Interviewer: This site on a bacterial CYTH domain-containing protein mixes greasy side chains on strands and helices with lysine, glutamate and glutamine. How does a minibinder cover the nonpolar surface while leaving the polar groups a partner or access to water?

The target sequence: MPDMTANIEIERKFLVAGDGWRSLADSGTVISQGYLAEQGTLSIRIRRYGERGILTIKKGQDARRRMEFEYDVPLAEAEQMLQELCPSPPLSKTRYRVPHDGRTWEVDVFHGVNEGLVMAEIEFGEGEEIGALPDWAGREVTDDRRYLNGSLYKSPWSTWGPAEGSR

The starting binder: SSGYMPKLAKLFIKLLKEDDFSDEIVNVFDSIVRINKDPEVRVEFARKLLEEVEKKGDDSEVYKKLKEVLKKILEDN

Predicted complex (target, then binder):
Amino acid sequence: MPDMTANIEIERKFLVAGDGWRSLADSGTVISQGYLAEQGTLSIRIRRYGERGILTIKKGQDARRRMEFEYDVPLAEAEQMLQELCPSPPLSKTRYRVPHDGRTWEVDVFHGVNEGLVMAEIEFGEGEEIGALPDWAGREVTDDRRYLNGSLYKSPWSTWGPAEGSR
Amino acid sequence: SSGYMPKLAKLFIKLLKEDDFSDEIVNVFDSIVRINKDPEVRVEFARKLLEEVEKKGDDSEVYKKLKEVLKKILEDN
């Protein structure tokens, strides 16, 4: 019988220092996302990623290492879920893909109630090491759960983040 | 297309076997299922899950509520 195989998402997160990453970045993709549930170690997210609808279920206690199940959904259904099944207005950001040392970093520039936040993520495989960090990678926030996108959806960065001097 | 619904049903069955349920999660899956406009898809999803819930035989309040939600989906179609 076929078994469902979960993808393990392993990632680290950094605040972005300066704008040196921009000259290397692609043209960016607008993301609009909301959370249908955030309970215990389980997260259910609906995302519009450019012209794609993506339903994501994540499970795990460790913010840097979680099980992840992703499903492409029709864009119209994704938009309806965002509008009707999410308790807050969508979290909005533009995601840029930025090459560094043979890896691709994702730099997210947040909009709206999270304006001012720029955060980089790097995903890697089990047992891999990420090597030297880019010069524009600032303070690591991997273990600060306030920077999880589900947390930012509920408690926007604008309400607590600027006082931290996060650069 | 609604091709993601059978895959979502398999995930929900996995979560059921691992006892990772709450009333909130049950309600969210009910809501996701009801976004789908095809009654046959909704019925098949609910039937598969109800089968697994009945096999488990759990009498907890969460599983009683899950049964009620699934039966309601079947009744509405």

Designer: It lays two helices across the site. All structures and binding effects here come from a model, with nothing measured. Each round edits the parent, the best design so far. Residues are the binder's unless I assign them to the target.

Interviewer: What does L11A/S31G do?

Designer: Predicted affinity is higher, and this becomes the parent. In the first helix, Leu11 touches target Met4, Ile57, Phe69 and Tyr71, while Ala11 keeps only Phe69. In the second, Gly31 all but leaves target Leu85. However, Lys7 gains a backbone hydrogen bond to target Tyr71, Leu8 meets that same tyrosine, and Lys14 reaches target Phe69. Smaller side chains may let the helices settle closer, though neither edit is isolated.

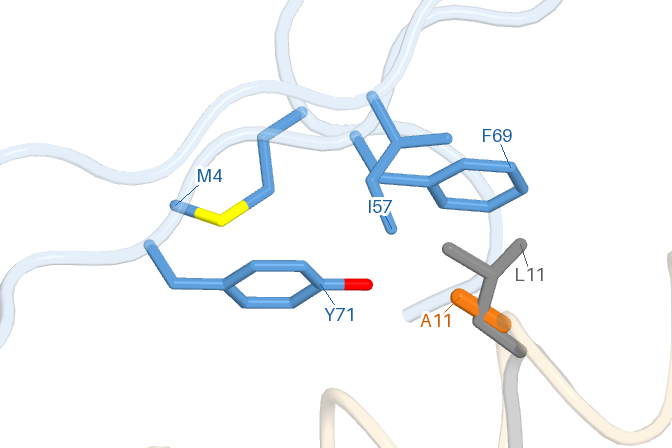
L11A, with the old side chain gray, the new one orange, and target Met4, Ile57, Phe69 and Tyr71 blue. Here and below, any dashes link polar atoms that lie close in one sampled model; the text counts only contacts that most of the models share.

Interviewer: And D20Q/I35T?

Designer: Computed binding goes down. In the loop between the helices, Asp20 forms a salt bridge with target Lys59, which neutral Gln20 loses despite gaining a backbone hydrogen bond to target Gln39. Thr35, in the second helix, gives up target Leu85, and Lys7 loses its backbone bond. The missing charge pair is one plausible cost.

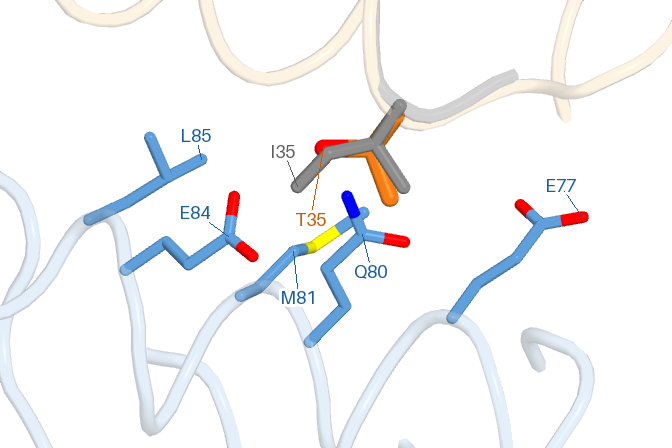
I35T beside target Glu77, Gln80, Met81 and Leu85.

Interviewer: How about E18Y/I25W?

Designer: The pair is predicted to be harmful. Tyr18, in the first helix, reaches target Lys59. Trp25, in the second, adds target Ala37, Ser43 and Ile44 to the existing Leu42 contact. Yet Tyr4 stops packing against target Glu77, and Lys7 loses its backbone bond. Extra bulk here may disturb the fit farther away.

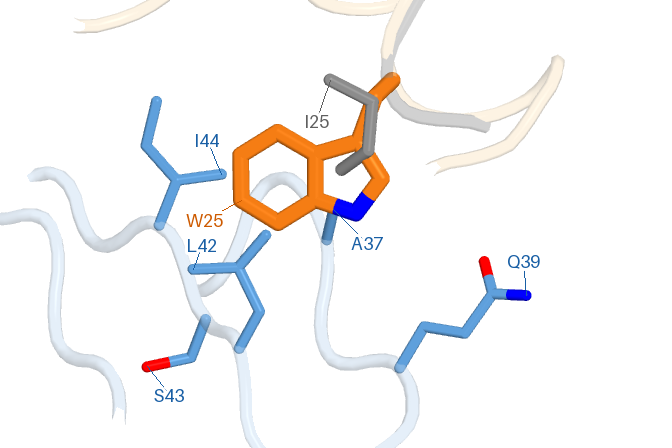
I25W with target Ala37, Leu42, Ser43 and Ile44.

Interviewer: What happens with K14F/V28A/F29L?

Designer: Predicted affinity is much higher, and all three edits carry forward. Lys14 lies against target Met67 and Phe69; Phe14 keeps both and adds target Met4 and Lys59. Ala28 retains target Leu36 but releases target Ile44, which Phe12 now meets. Position 29 has no lasting contact either way. A ring plausibly suits that methionine-rich patch, and alanine may make room for Phe12, but the credit belongs to the set.

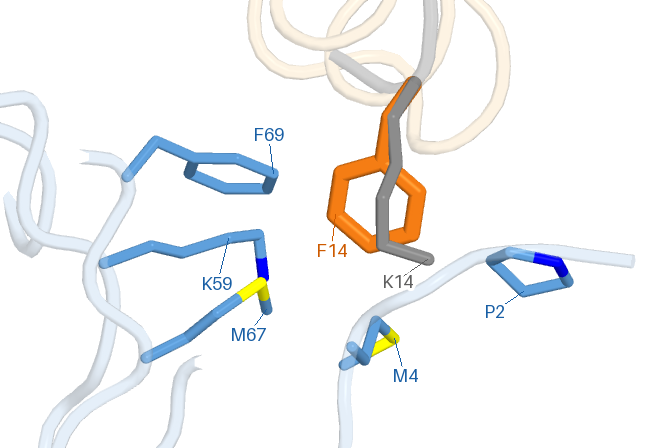
K14F among target Met4, Lys59, Met67 and Phe69.

Interviewer: Where does Y4E/L15R/D20I lead?

Designer: Computed binding goes down sharply. Tyr4 rests against target Tyr71, Val73 and Pro74 and hydrogen-bonds to target Glu77, whereas Glu4 holds nothing steadily and may be repelled by that acid. Arg15 brings charge to nonpolar target Leu42 and Phe69. Ile20 loses the salt bridge to target Lys59, which Phe14 and Glu18 also leave. Any of these could contribute.

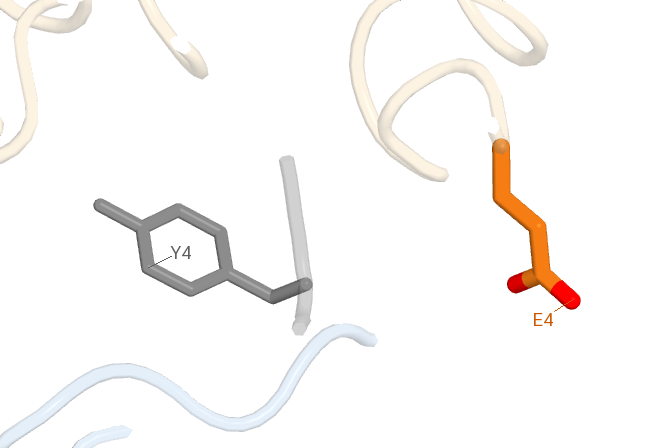
Y4E, with the old binder laid onto the new pose.

Interviewer: What about G31M/I35K?

Designer: By the model, this variant is less likely to bind. Met31 reaches target Leu85, and Lys35 trades target Glu77 and Met81 for a salt bridge with target Glu84. Between them, Ile32 loses target Leu55 and Met81. Methionine may prop the helix away from the surface where glycine lets it lie close.

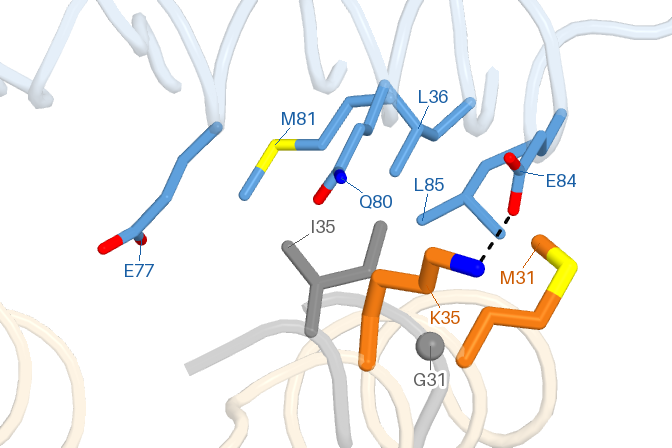
G31M/I35K near target Gln80, Met81, Glu84 and Leu85.

Interviewer: And E24M/I25W/I32E?

Designer: It is predicted to destabilize the complex severely. The model cannot place this binder reliably, so its contacts are unknown. In the parent, Ile32 sits among target Leu36, Leu55 and Met81, where burying a carboxylate should be costly. Bulky Trp25 or the loss of Glu24 could matter too.

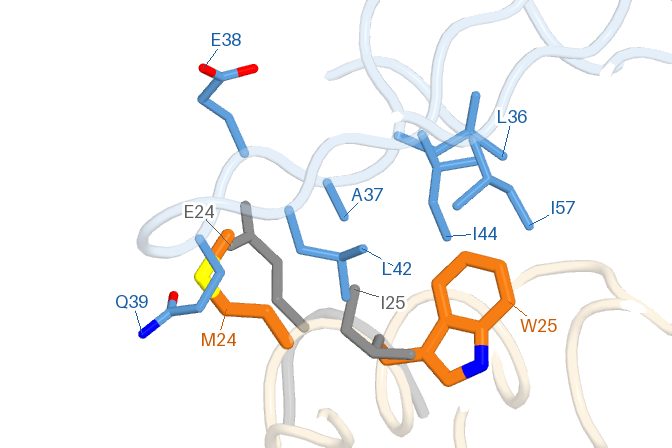
E24M/I25W laid onto the parent's pose, near target Ala37, Glu38, Leu42 and Ile44.

Interviewer: How does F12D/S22H fare?

Designer: Predicted affinity is far lower, again with no trustworthy placement. The parent's Phe12 covers target Ile44, and Ser22 in the loop touches target Gln39. I suspect the acid facing a hydrophobic strand, although the histidine's effect cannot be separated.

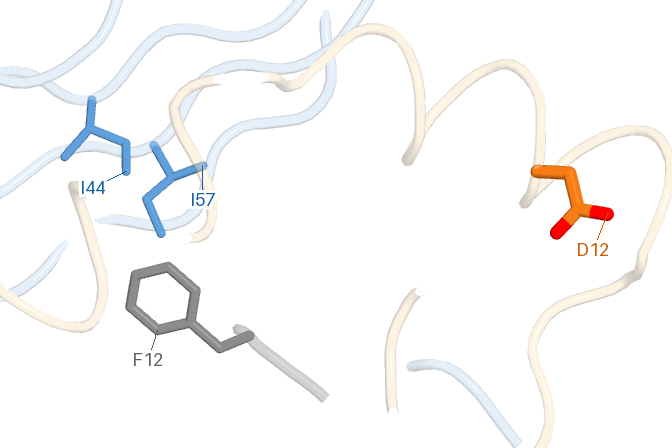
F12D laid onto the parent's pose, with target Ile44 and Ile57.

Interviewer: What comes of F14N/L15V/I35M?

Designer: Computed binding goes down. Val15 and Met35 keep their predecessors' partners, but small, polar Asn14 has no steady hold on the patch Phe14 covers. The salt bridge to target Lys59 also passes from Asp20 to Asp19. Losing the ring seems the likeliest cost.

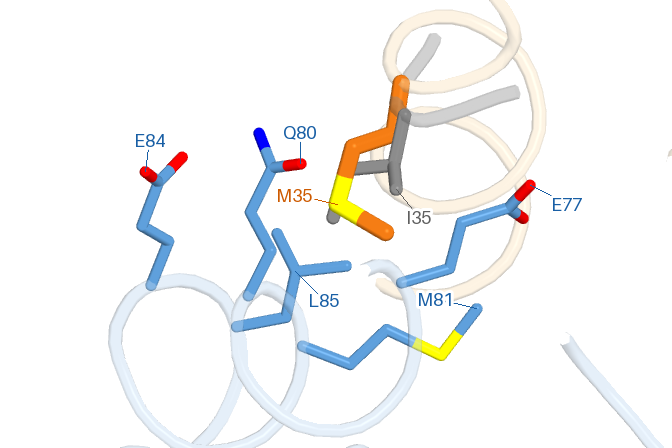
I35M against target Glu77, Gln80, Met81 and Leu85.

Interviewer: What about K7S/A11K/F14Y?

Designer: Together they are predicted to be harmless, with no gain, so the parent stays. Ser7 still touches target Tyr71 without the backbone bond, and Lys11 adds target Ile57. Tyr14 only grazes its patch, while Glu18 forms a salt bridge with target Lys59. Gains may offset losses, so the tyrosine need not be neutral alone.

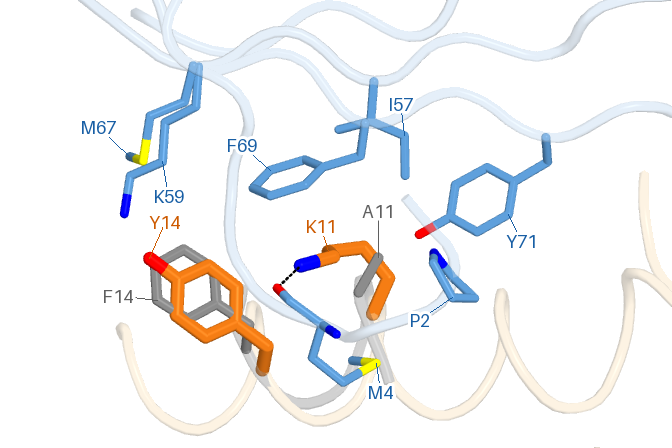
A11K/F14Y with target Met4, Ile57, Lys59, Met67 and Phe69.

Interviewer: And I25L/I35N?

Designer: Predicted affinity is about the same, and neither edit is kept. Leu25 preserves the contacts with target Leu42 and Ile44. Asn35 retains only target Gln80, now with a hydrogen bond. Ile32 loses target Leu55 and Met81 here too, so that loss alone cannot explain the G31M/I35K result.

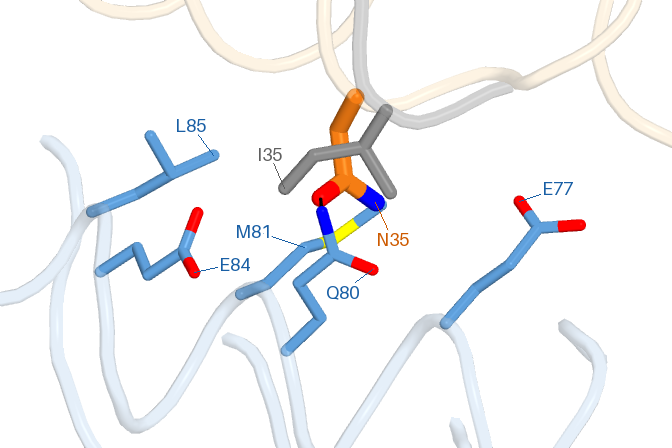
I35N beside target Glu77, Gln80, Met81 and Leu85.

Interviewer: What does F14M/I32W/I35K do?

Designer: The model makes it far less likely to bind. Met14 keeps only target Phe69, Trp32 exchanges target Leu55 and Met81 for Leu85, and Lys35 replaces its packing with a hydrogen bond to the backbone of target Glu84. The whole binder shifts, perhaps because tryptophan cannot fit the space isoleucine occupies.

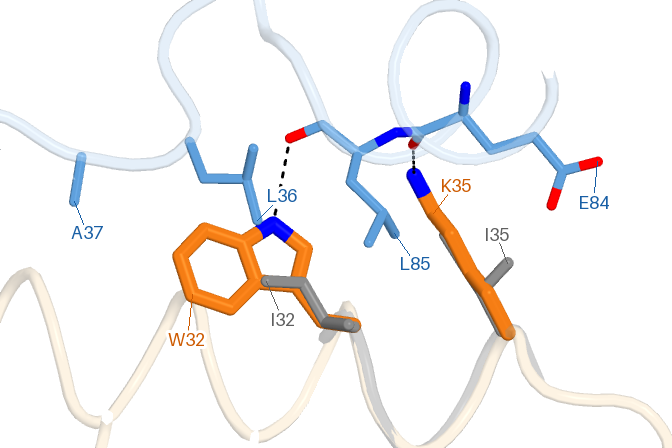
I32W/I35K near target Leu36, Ala37, Glu84 and Leu85, with the old binder laid onto the new pose.

Interviewer: How about L15I/D20E?

Designer: Computed binding is essentially unchanged, and the parent stands. Ile15 keeps target Leu42 and adds target Ile57. Glu20 no longer packs against target Lys59 but preserves the salt bridge, suggesting that charge matters more there than length.

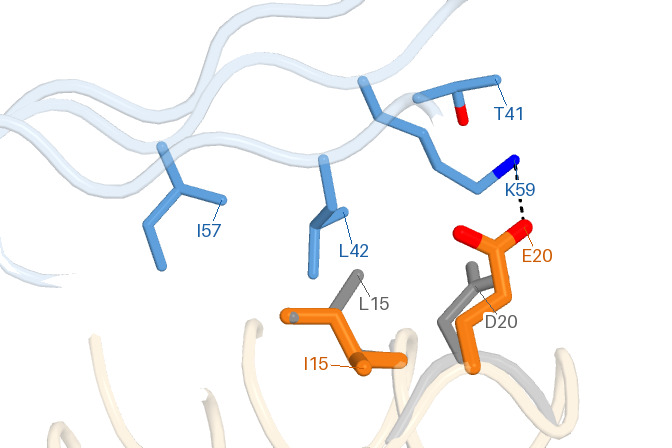
L15I/D20E with target Thr41, Leu42, Ile57 and Lys59.

Interviewer: What follows from L8K/D20H/E24F?

Designer: The set is predicted to be very harmful, and its position on the target is too uncertain to read. Judging from the parent, it puts charge where Leu8 meets target Leu55 and Tyr71, removes the loop's salt bridge, and sacrifices Glu24's hydrogen bond to the backbone of target Glu38. Their shares are unknown.

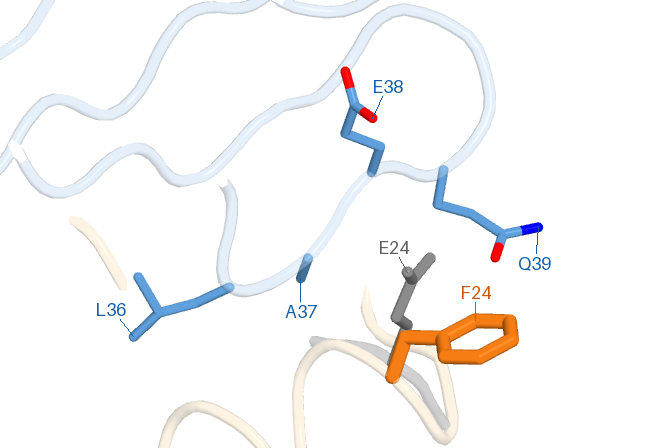
E24F near target Leu36, Ala37, Glu38 and Gln39.

Interviewer: And A11R/E24A/I25V?

Designer: Predicted affinity holds roughly level, so the parent remains. Arg11 keeps target Phe69 and adds target Met4 and Tyr71, hydrogen-bonding to the latter. Ala24 loses the bond to target Glu38, and Val25 keeps only target Ile44. Position 11 apparently accepts long, flexible side chains, so smallness is not a requirement there.

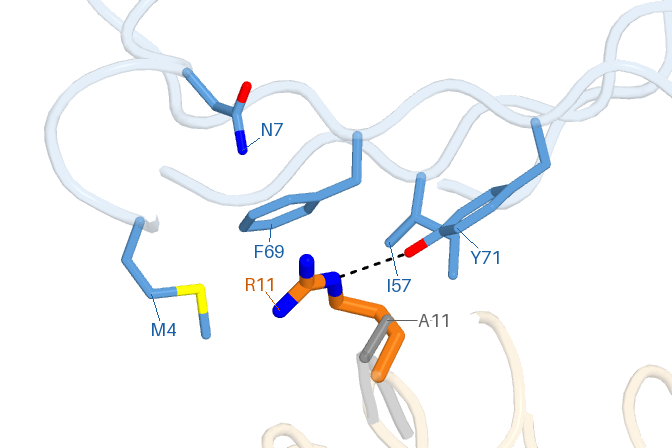
A11R among target Met4, Ile57, Phe69 and Tyr71.

Interviewer: What happens with I25Y/A28V/G31M?

Designer: Computed binding goes down steeply. Tyr25 leaves target Ile44 and hydrogen-bonds to the backbone of target Gln39 and Leu42. Val28 stays on target Leu36, and Met31 reaches target Leu85. Across the binder, Phe12 loses target Ile44 and Phe14 loses target Lys59. Thickening the second helix's face may unseat the first, despite the new bonds.

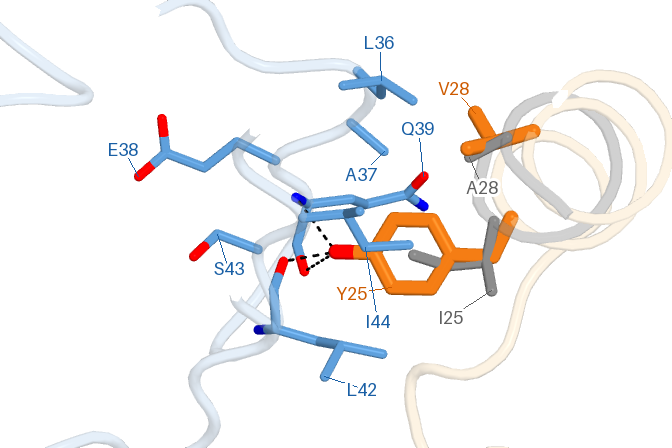
I25Y/A28V beside target Leu36, Gln39, Leu42 and Ile44.

Interviewer: How does Y4L/F12A/L15I fare?

Designer: It is predicted to destabilize the complex greatly. Leu4 finds target Leu55 but loses target Pro74 and the hydrogen bond to target Glu77. Ala12 falls short of target Ile44, and Leu8 loses its partners. Ile15 stays on target Leu42 and is tolerated in an earlier round, which points toward the missing aromatic rings.

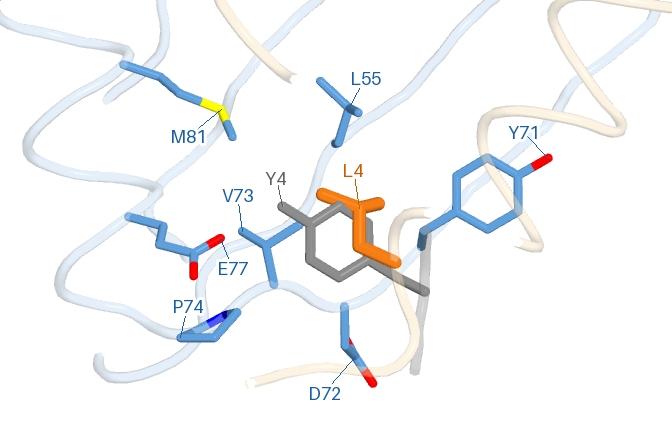
Y4L with target Leu55, Tyr71, Val73, Pro74 and Glu77.

Interviewer: What about L8A/L15I/E24S?

Designer: Predicted affinity is lower. Ala8 keeps target Tyr71 but loses target Leu55, Ile15 remains on target Leu42, and Ser24 merely brushes the strand that Glu24 bonds to. Since other rounds tolerate Ile15 and a shortened position 24, reduced packing at position 8 is the likelier cause.

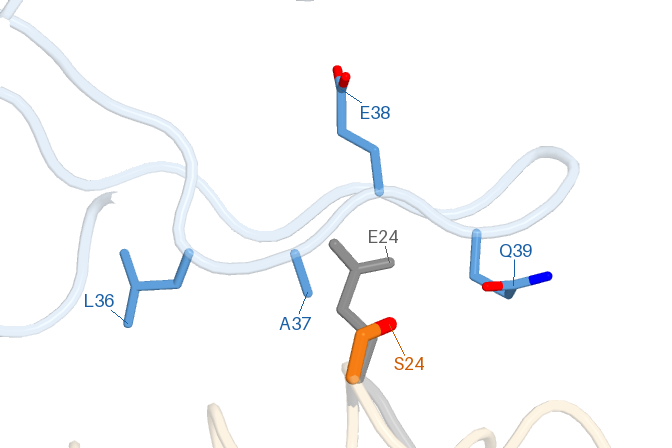
E24S near target Leu36, Ala37, Glu38 and Gln39.

Interviewer: Which design comes out best overall?

Designer: The one carrying L11A/K14F/V28A/F29L/S31G. Its predicted affinity is much higher than the starting binder's, and its interface is modelled with confidence.

Its sequence: SSGYMPKLAKAFIFLLKEDDFSDEIVNALDGIVRINKDPEVRVEFARKLLEEVEKKGDDSEVYKKLKEVLKKILEDN

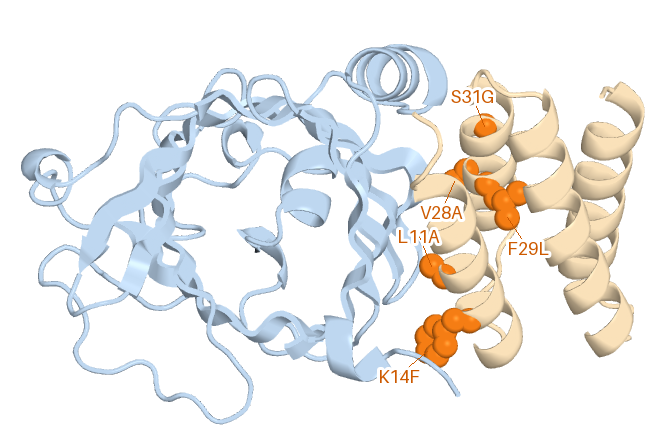
The final complex, with the target pale blue, the binder pale orange, and side chains that differ from the start as orange spheres.

Interviewer: So what does this target want from a binder?

Designer: Every round combines edits, so preferences at single positions are inferences. The predictions favor an aromatic and aliphatic face on the first helix: Tyr4 by target Pro74 and Glu77, Leu8 on target Leu55 and Tyr71, Phe12 on target Ile44, and Phe14 among target Met4, Met67 and Phe69. In the loop, they favor an acid at position 20 to pair with target Lys59.

On the second helix, they favor a modest aliphatic side chain at 25, small residues at 28 and 31, and isoleucine at 32 against target Leu36, Leu55 and Met81. Positions 7, 11, 15, 24 and 35 accept some substitutions. They disfavor charge at 4, 8, 12 or 32, removal of the interface's aromatic rings, and extra bulk on the second helix's contact face, even when that bulk adds contacts of its own.